Client: My target is a ribbon-helix-helix domain-containing protein from Alphaproteobacteria: MTTPYHPPVKHSVRIDGHRTSISLEPVFWDLLRHAAARRGLAVNTLVASIDTERIGSETPPGLAGAIRIWLATHELAPRAQKGDGIASAALSKGGSDSP

My starting binder is an antibody Fv: VH: EVQLVESGGGLVQPGGSLRLSCAASGFTFSDFLMNWVRQAPGKGLEWVGEIEDKVNKGTTHYAESVKGRFTISRDDSKNSLYLQMNSLKTEDTAVYYCARDGNGFTSSGNPEDYEQPWGQGTTVTVSS VL: DIVMTQTPLSLSVTPGQPASISCKSSQSLVYFDDDIHLNWVLQKPGQSPQRLIYEVSNRDSGVPDRFSGSGSGTDFTLKISRVEAEDVGVYYCMQLLTPPTFGQGTKLEIK

Predicted complex (target, then binder):
Amino acid sequence: MTTPYHPPVKHSVRIDGHRTSISLEPVFWDLLRHAAARRGLAVNTLVASIDTERIGSETPPGLAGAIRIWLATHELAPRAQKGDGIASAALSKGGSDSP
Amino acid sequence: EVQLVESGGGLVQPGGSLRLSCAASGFTFSDFLMNWVRQAPGKGLEWVGEIEDKVNKGTTHYAESVKGRFTISRDDSKNSLYLQMNSLKTEDTAVYYCARDGNGFTSSGNPEDYEQPWGQGTTVTVSS
Amino acid sequence: DIVMTQTPLSLSVTPGQPASISCKSSQSLVYFDDDIHLNWVLQKPGQSPQRLIYEVSNRDSGVPDRFSGSGSGTDFTLKISRVEAEDVGVYYCMQLLTPPTFGQGTKLEIK
């Protein structure tokens, strides 16, 4: 098993009817595809959502950076970040609102 | 090797219908946005429309000149792209090309994934 | 739609001499992440179109380095440092924002 080191790969996405290109490492493209699929979203729709959030932030990063931050926060971080620690862990199996 | 082959062109009367096909090989078809581009005799290139890849749910977009009359579809299991043309006009007379987008949603990053291959074209003539 | 205007529409060049083709867009092609989706496409006589340059200045695989693209905003240029016989054909600029549109084409001939 090796770490999939790779240079960024550029793909076109569509945001609000406009094409743009984003460079992300393949592992992040894979994560983005999976995150969109789990949510029933087109990749373009998820990217547009992230773009809206980043523009509204106090010091907006570039779109590629925003996507990496979003993926780290929503797809890679432990369930603790989603539910702020012990409460999320307690709800995952025998907890009240676990899916 | 990447190949795109159009077929289905021919002579049709105004108001008629025709369906074009584009057979793809040599790449993971479902990873790529596909385009139709046409060229009227002695004229320049005109984008007709596109269909998104699988991760973008095959969403279609059309040039205003064909919207409502043309329908783009794809069958990823057959590596095939289609253009259904209805209510044809003499202005639709052209060579029709299919073209792959140059930035597919692949994990490989191979230089070939950045290429934008075009087919050889199929001729549609709309005439009385 | 974004209108792409090419000049000249026809160009006759002595072999070995430079050539330059201008492409102007009716609005800026700069999007908020600074990528510019402006391509150059060549259609050689009797052949299908083939992309030469993507995103203003990046040559496709197999394109000789005598071809170069430049520009920003609304003004773009394709240059051929020394024209060869194989360079004959019609050159199109193309923008990919929405909807995609082409310039009218510039026919390059050998004098």

Where do they meet?

Consultant: Mainly along the target's strand residues K10 to R14 and H18 to S21, and at a helix-and-loop patch including R33 and L41 to N44. Binder residues carry H: or L: for the heavy or light chain, each numbered sequentially; target residues have no prefix. Every structure and outcome here is computed, not measured. Each variant is compared with the template, meaning the best design so far.

Client: Say we engineer V to N at position H:55. Gain, loss, or no real change in binding?

Consultant: A predicted gain, so this becomes the template. In CDR-H2, both residues rest against R33 and V43 and share a backbone hydrogen bond with V43. Elsewhere, L:F32 picks up T20 and L:T98 loses its bond to G17. A polar amide may suit the charged R33 better, though the contacts don't settle it.

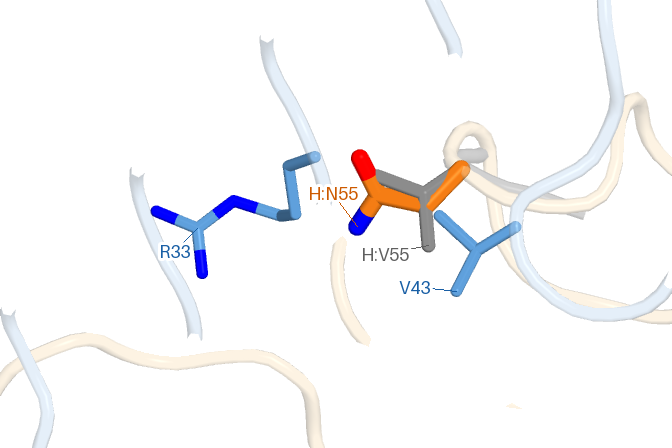
V to N at position H:55, with the old side chain gray, the new one orange, and target residues R33 and V43 blue. Each close-up shows one of several predicted models, with close polar atoms joined by dashes; the text follows the consensus of the predictions, so the two can differ.

Client: What happens to affinity with H to N at position L:37?

Consultant: Predicted affinity holds steady, and the template stays. This CDR-L1 histidine lies against R19, T20 and S21 and hydrogen-bonds to S21. The smaller asparagine only grazes that strand, so the histidine's contacts seem dispensable.

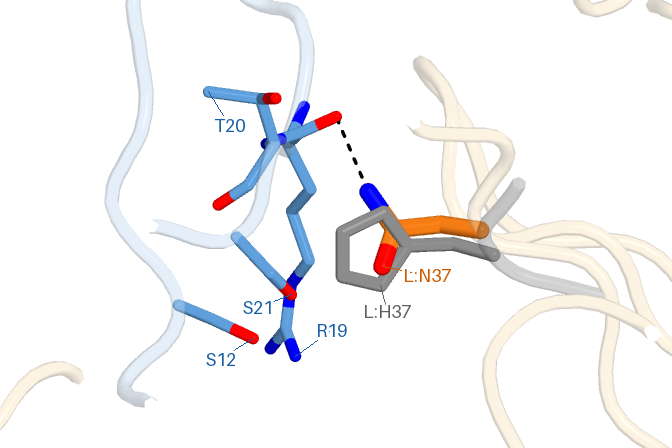
H to N at position L:37, with target residues S12, R19, T20 and S21.

Client: Can a variant with N to V at position H:56 out-bind the template?

Consultant: No, it is predicted to fall far short. The CDR-H2 asparagine sits against A42 and N44, hydrogen-bonding to the backbone of V43 and N44 and to the N44 side chain. Valine has no reliable modelled placement, but its side chain cannot form hydrogen bonds, which plausibly explains the loss.

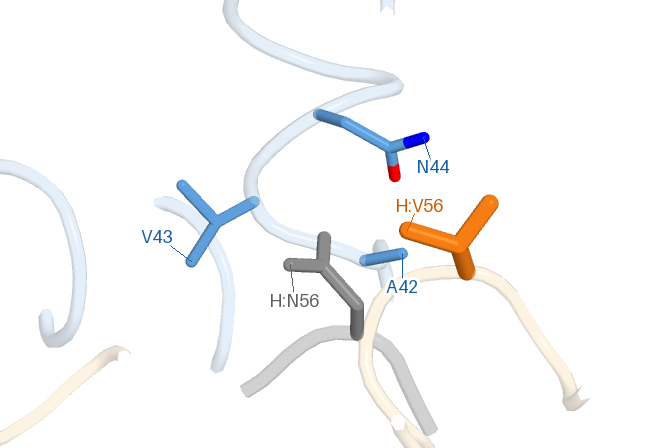
N to V at position H:56, with target residues A42, V43 and N44.

Client: Suppose we make E to R at position L:55. Gain, loss, or no real change?

Consultant: No real change is predicted, so glutamate stays. In CDR-L2, it forms a salt bridge with K10 and a hydrogen bond to S21, whereas arginine puts a positive charge near K10. New contacts elsewhere, including H:P111 with H11, may compensate, or the bridge may contribute little.

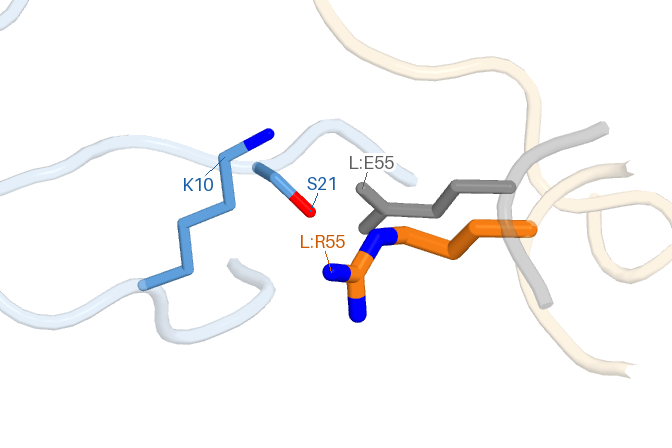
E to R at position L:55, with target residues K10 and S21.

Client: How does affinity respond to F to G at position H:105?

Consultant: It is expected to hold steady, leaving the template unchanged. The CDR-H3 ring leans on W29, R33 and V43, while glycine makes no lasting contact. The contacts don't explain why removing so much costs so little.

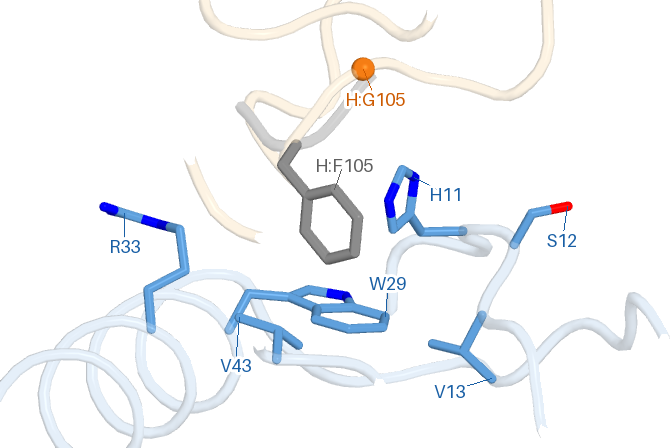
F to G at position H:105, with target residues including W29, R33 and V43.

Client: Can Y to L at position L:31 beat the template?

Consultant: No, the prediction is a tie, and tyrosine stays. Both residues press against H18 from CDR-L1, suggesting that leucine's nonpolar surface can stand in for the ring.

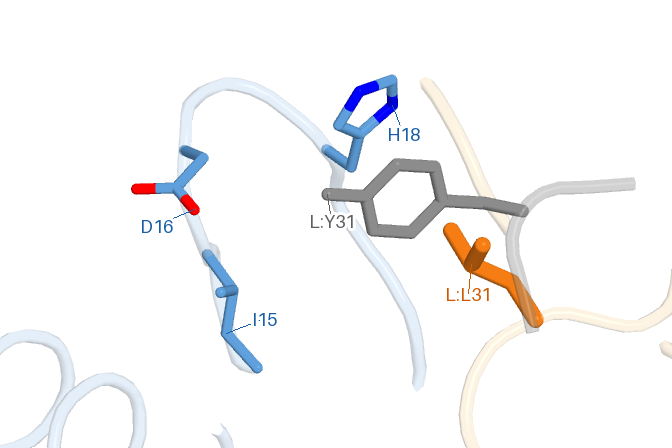
Y to L at position L:31, with target residues I15, D16 and H18.

Client: Say we introduce N to L at position H:55. Does binding gain, lose, or stay put?

Consultant: It loses, by the prediction. Leucine keeps the R33 contact and the backbone bond to V43, but no longer nestles against V43. Since asparagine also beats valine, I infer that a compact polar side chain suits this spot better than a hydrophobic one.

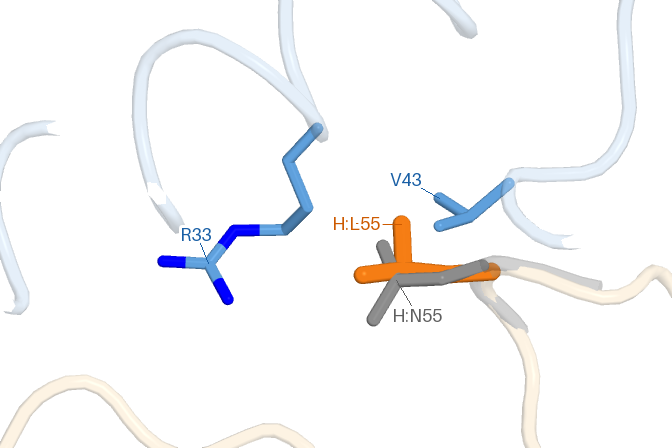
N to L at position H:55, with target residues R33 and V43.

Client: What happens to affinity with K to S at position H:57 plus D to G at position L:34?

Consultant: Predicted affinity falls. The CDR-H2 lysine lies along L41 and A42 and hydrogen-bonds to the G40 backbone; serine loses all of that. In CDR-L1, neither residue at L:34 holds a steady target contact. The lost packing is a likely cause, but glycine could also loosen its loop, and this variant cannot separate the mutations.

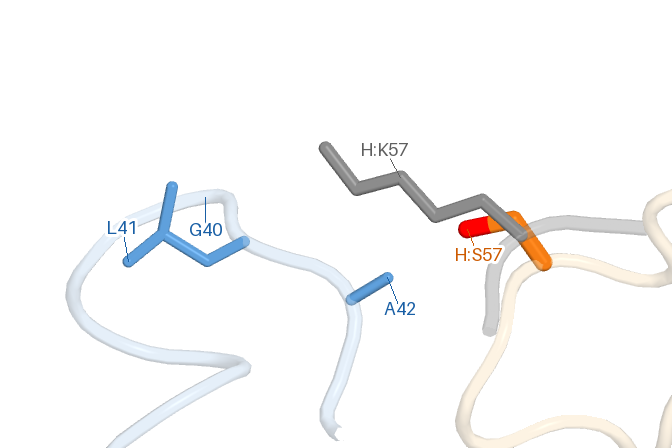
K to S at position H:57, with target residues G40, L41 and A42.

Client: Can a variant with E to Y at position H:52 out-bind the template?

Consultant: No, its computed binding is far weaker. This CDR-H2 glutamate makes a salt bridge with R14 and a hydrogen bond to N44, linking the strand and helix parts of the site. Tyrosine merely brushes R14, R19 and N44. A bulky neutral ring is apparently no substitute for the carboxylate.

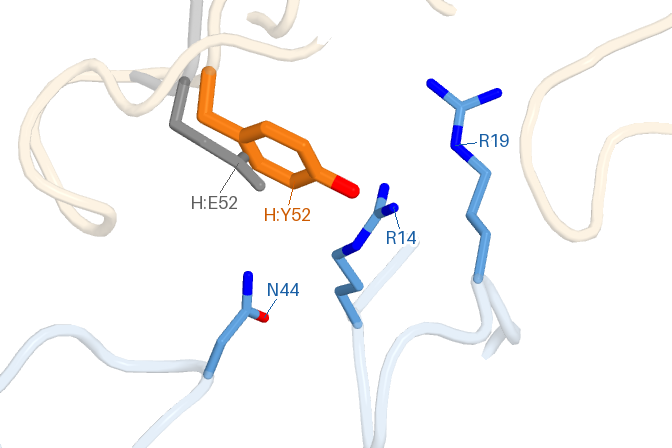
E to Y at position H:52, with target residues R14, R19 and N44.

Client: Say we engineer N to D at position H:56. Gain, loss, or no real change?

Consultant: A large predicted loss. Aspartate cannot be placed with confidence here, so its contacts are uncertain. It matches asparagine's shape but adds a charge and lacks the amide hydrogen-bond donor, which may upset the bonding around V43 and N44.

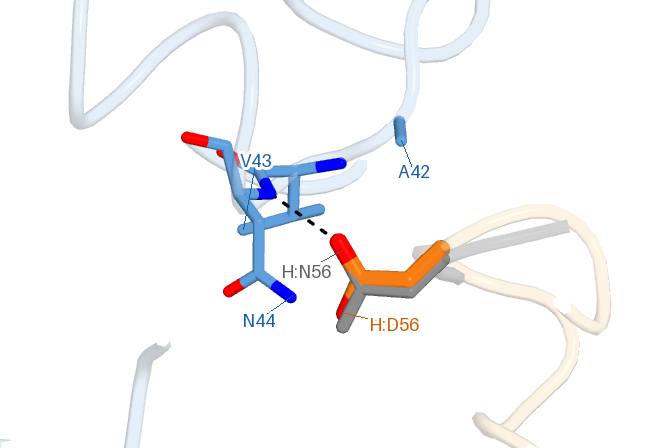
N to D at position H:56, with target residues A42, V43 and N44.

Client: What does K to L at position H:57 do to affinity?

Consultant: Predicted affinity rises, and this variant becomes the template. Leucine gives up the hydrogen bond to G40 but stays against L41 and A42. Covering those nonpolar residues seems to matter more than the bond or the charge, which also fits the serine variant.

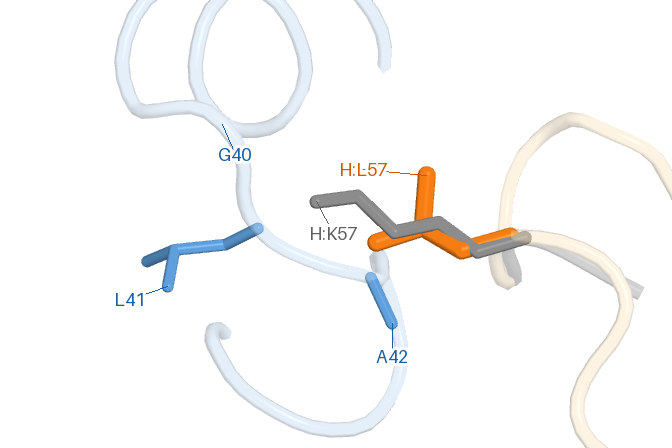
K to L at position H:57, with target residues G40, L41 and A42.

Client: Can G to E at position H:104, together with Y to Q at position L:31, beat that template?

Consultant: No, the pair is predicted to fall well short. In CDR-H3, glycine's backbone hydrogen-bonds to H11; glutamate loses that bond and hardly reaches K10. At L:31, glutamine trades H18 for packing and a hydrogen bond with T20. Other packing slips too, including H:N56 against A42. Either mutation, or both, could cause this large drop.

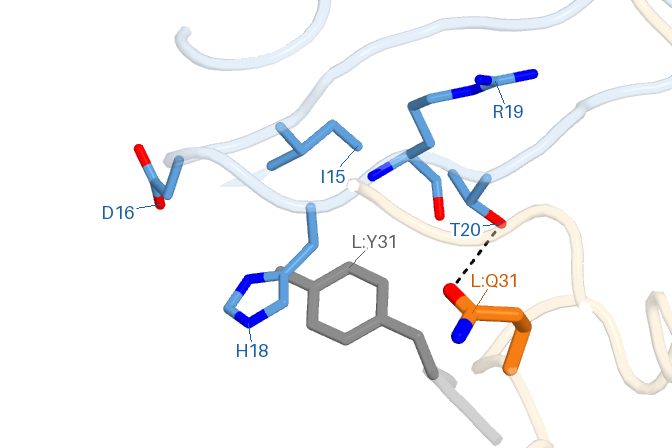
Y to Q at position L:31, with target residues including H18, R19 and T20.

Client: Suppose we combine N to D at position H:56 with N to Y at position H:103. Gain, loss, or no real change?

Consultant: A predicted loss. This time aspartate keeps asparagine's contacts with A42, V43 and N44, although H:L57 loses L41. In CDR-H3, tyrosine replaces hydrogen bonds to H11 and the S12 backbone with packing across K10, H11 and S12. Aspartate is the likelier culprit given its earlier result alone, but its own contacts don't show why.

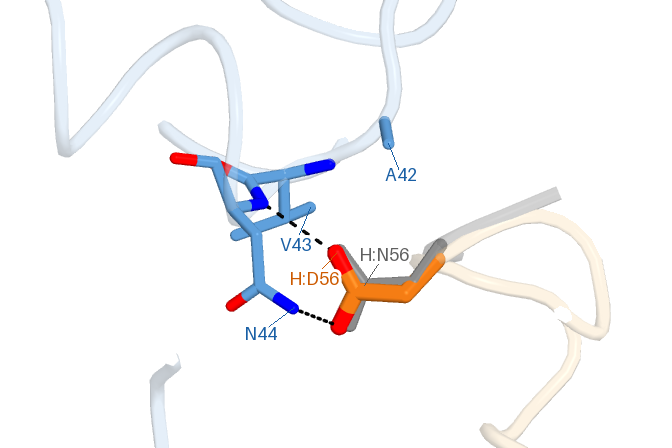
N to D at position H:56, with target residues A42, V43 and N44.

Client: What happens to affinity when N to Y at position H:103 comes with H to F at position L:37?

Consultant: Modelled affinity rises, and both mutations enter the template. Tyrosine rests on S12, giving up the hydrogen bonds to H11 and S12. Phenylalanine keeps histidine's packing against R19 and T20 but drops its bond to S21, which now bonds to L:D35. H:H61 also loses touch with R14. Larger, less polar rings may suit these strands, but neither mutation can take the credit alone.

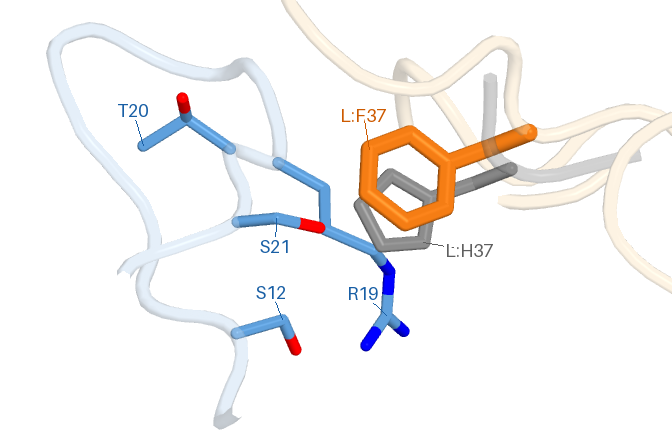
H to F at position L:37, with target residues S12, R19, T20 and S21.

Client: Can Y to Q at position L:31, on its own, out-bind this template?

Consultant: No, predicted binding is much weaker. Tyrosine lies against H18, whereas glutamine only skims H18, R19 and T20. Nearby L:D34, which engages the target in this template, loses its hold on T20 and its bond to the S21 backbone. Given leucine's earlier tie, nonpolar bulk at L:31 probably helps seat the loop.

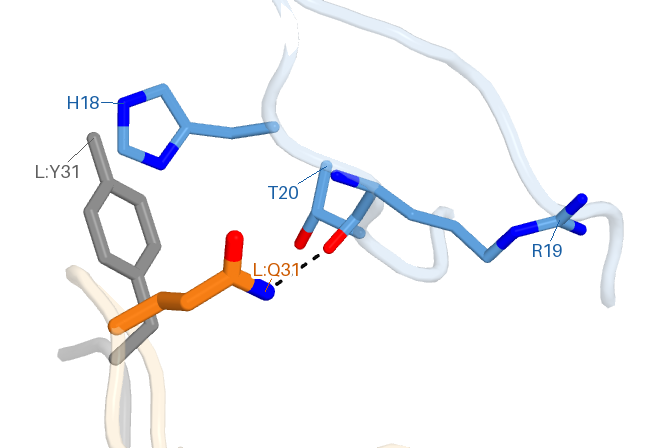
Y to Q at position L:31, with target residues H18, R19 and T20.

Client: Say we put in L to P at position L:97. Gain, loss, or no real change?

Consultant: A large loss is predicted. This CDR-L3 leucine touches H18 and pairs backbone to backbone with R19. Proline keeps neither contact, and L:D34 loses much of its grip on T20 and S21. New contacts from L:F37 and L:T98 don't make up the difference. Proline's constrained backbone and missing amide hydrogen probably prevent the pairing.

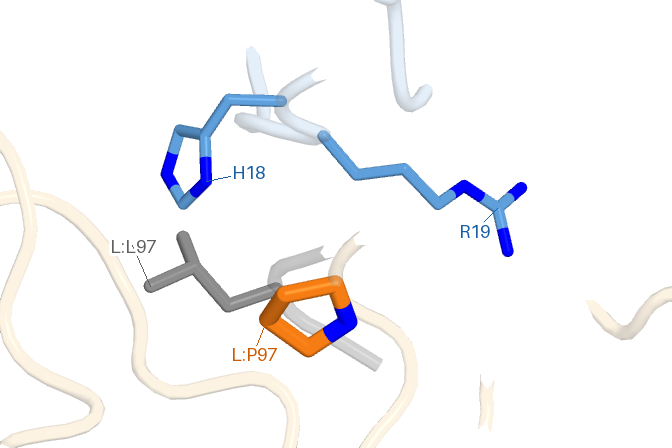
L to P at position L:97, with target residues H18 and R19.

Client: Which design comes out best overall?

Consultant: This one: VH: EVQLVESGGGLVQPGGSLRLSCAASGFTFSDFLMNWVRQAPGKGLEWVGEIEDKNNLGTTHYAESVKGRFTISRDDSKNSLYLQMNSLKTEDTAVYYCARDGYGFTSSGNPEDYEQPWGQGTTVTVSS VL: DIVMTQTPLSLSVTPGQPASISCKSSQSLVYFDDDIFLNWVLQKPGQSPQRLIYEVSNRDSGVPDRFSGSGSGTDFTLKISRVEAEDVGVYYCMQLLTPPTFGQGTKLEIK

It carries V to N at position H:55, K to L at position H:57, N to Y at position H:103 and H to F at position L:37. It is predicted to bind far better than the starting design, with a confidently modelled interface.

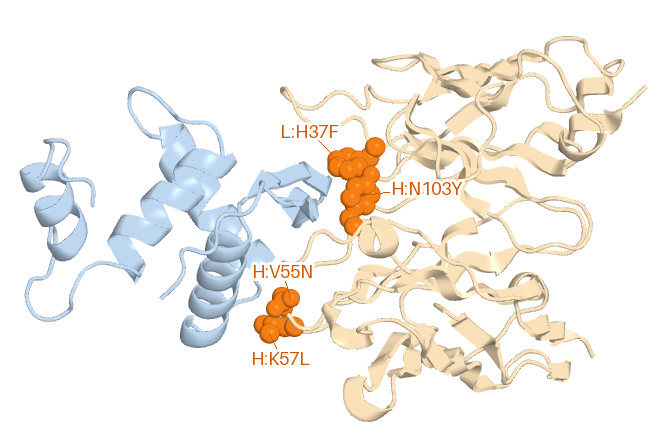
The final complex, with the target pale blue, the binder pale orange, and side chains that differ from the start as orange spheres.

Client: So what does this target want from a binder?

Consultant: In CDR-H2, the predictions favor glutamate at H:52 facing R14 and N44, a compact polar residue at H:55 beside R33, asparagine at H:56 bonding to V43 and N44, and a hydrophobic side chain at H:57 over L41 and A42.

Along the strands, they favor nonpolar bulk at L:31 against H18, a backbone at L:97 able to pair with R19, and the combination of H:Y103 and L:F37. The ring at H:105 and the salt bridge from L:55 appear less important than their contacts suggest.

They argue against tyrosine at H:52, leucine at H:55, valine or aspartate at H:56, glutamine at L:31 and proline at L:97. Keeping H:G104 and L:D34 and avoiding serine at H:57 also look prudent, though those mutations appear only in pairs.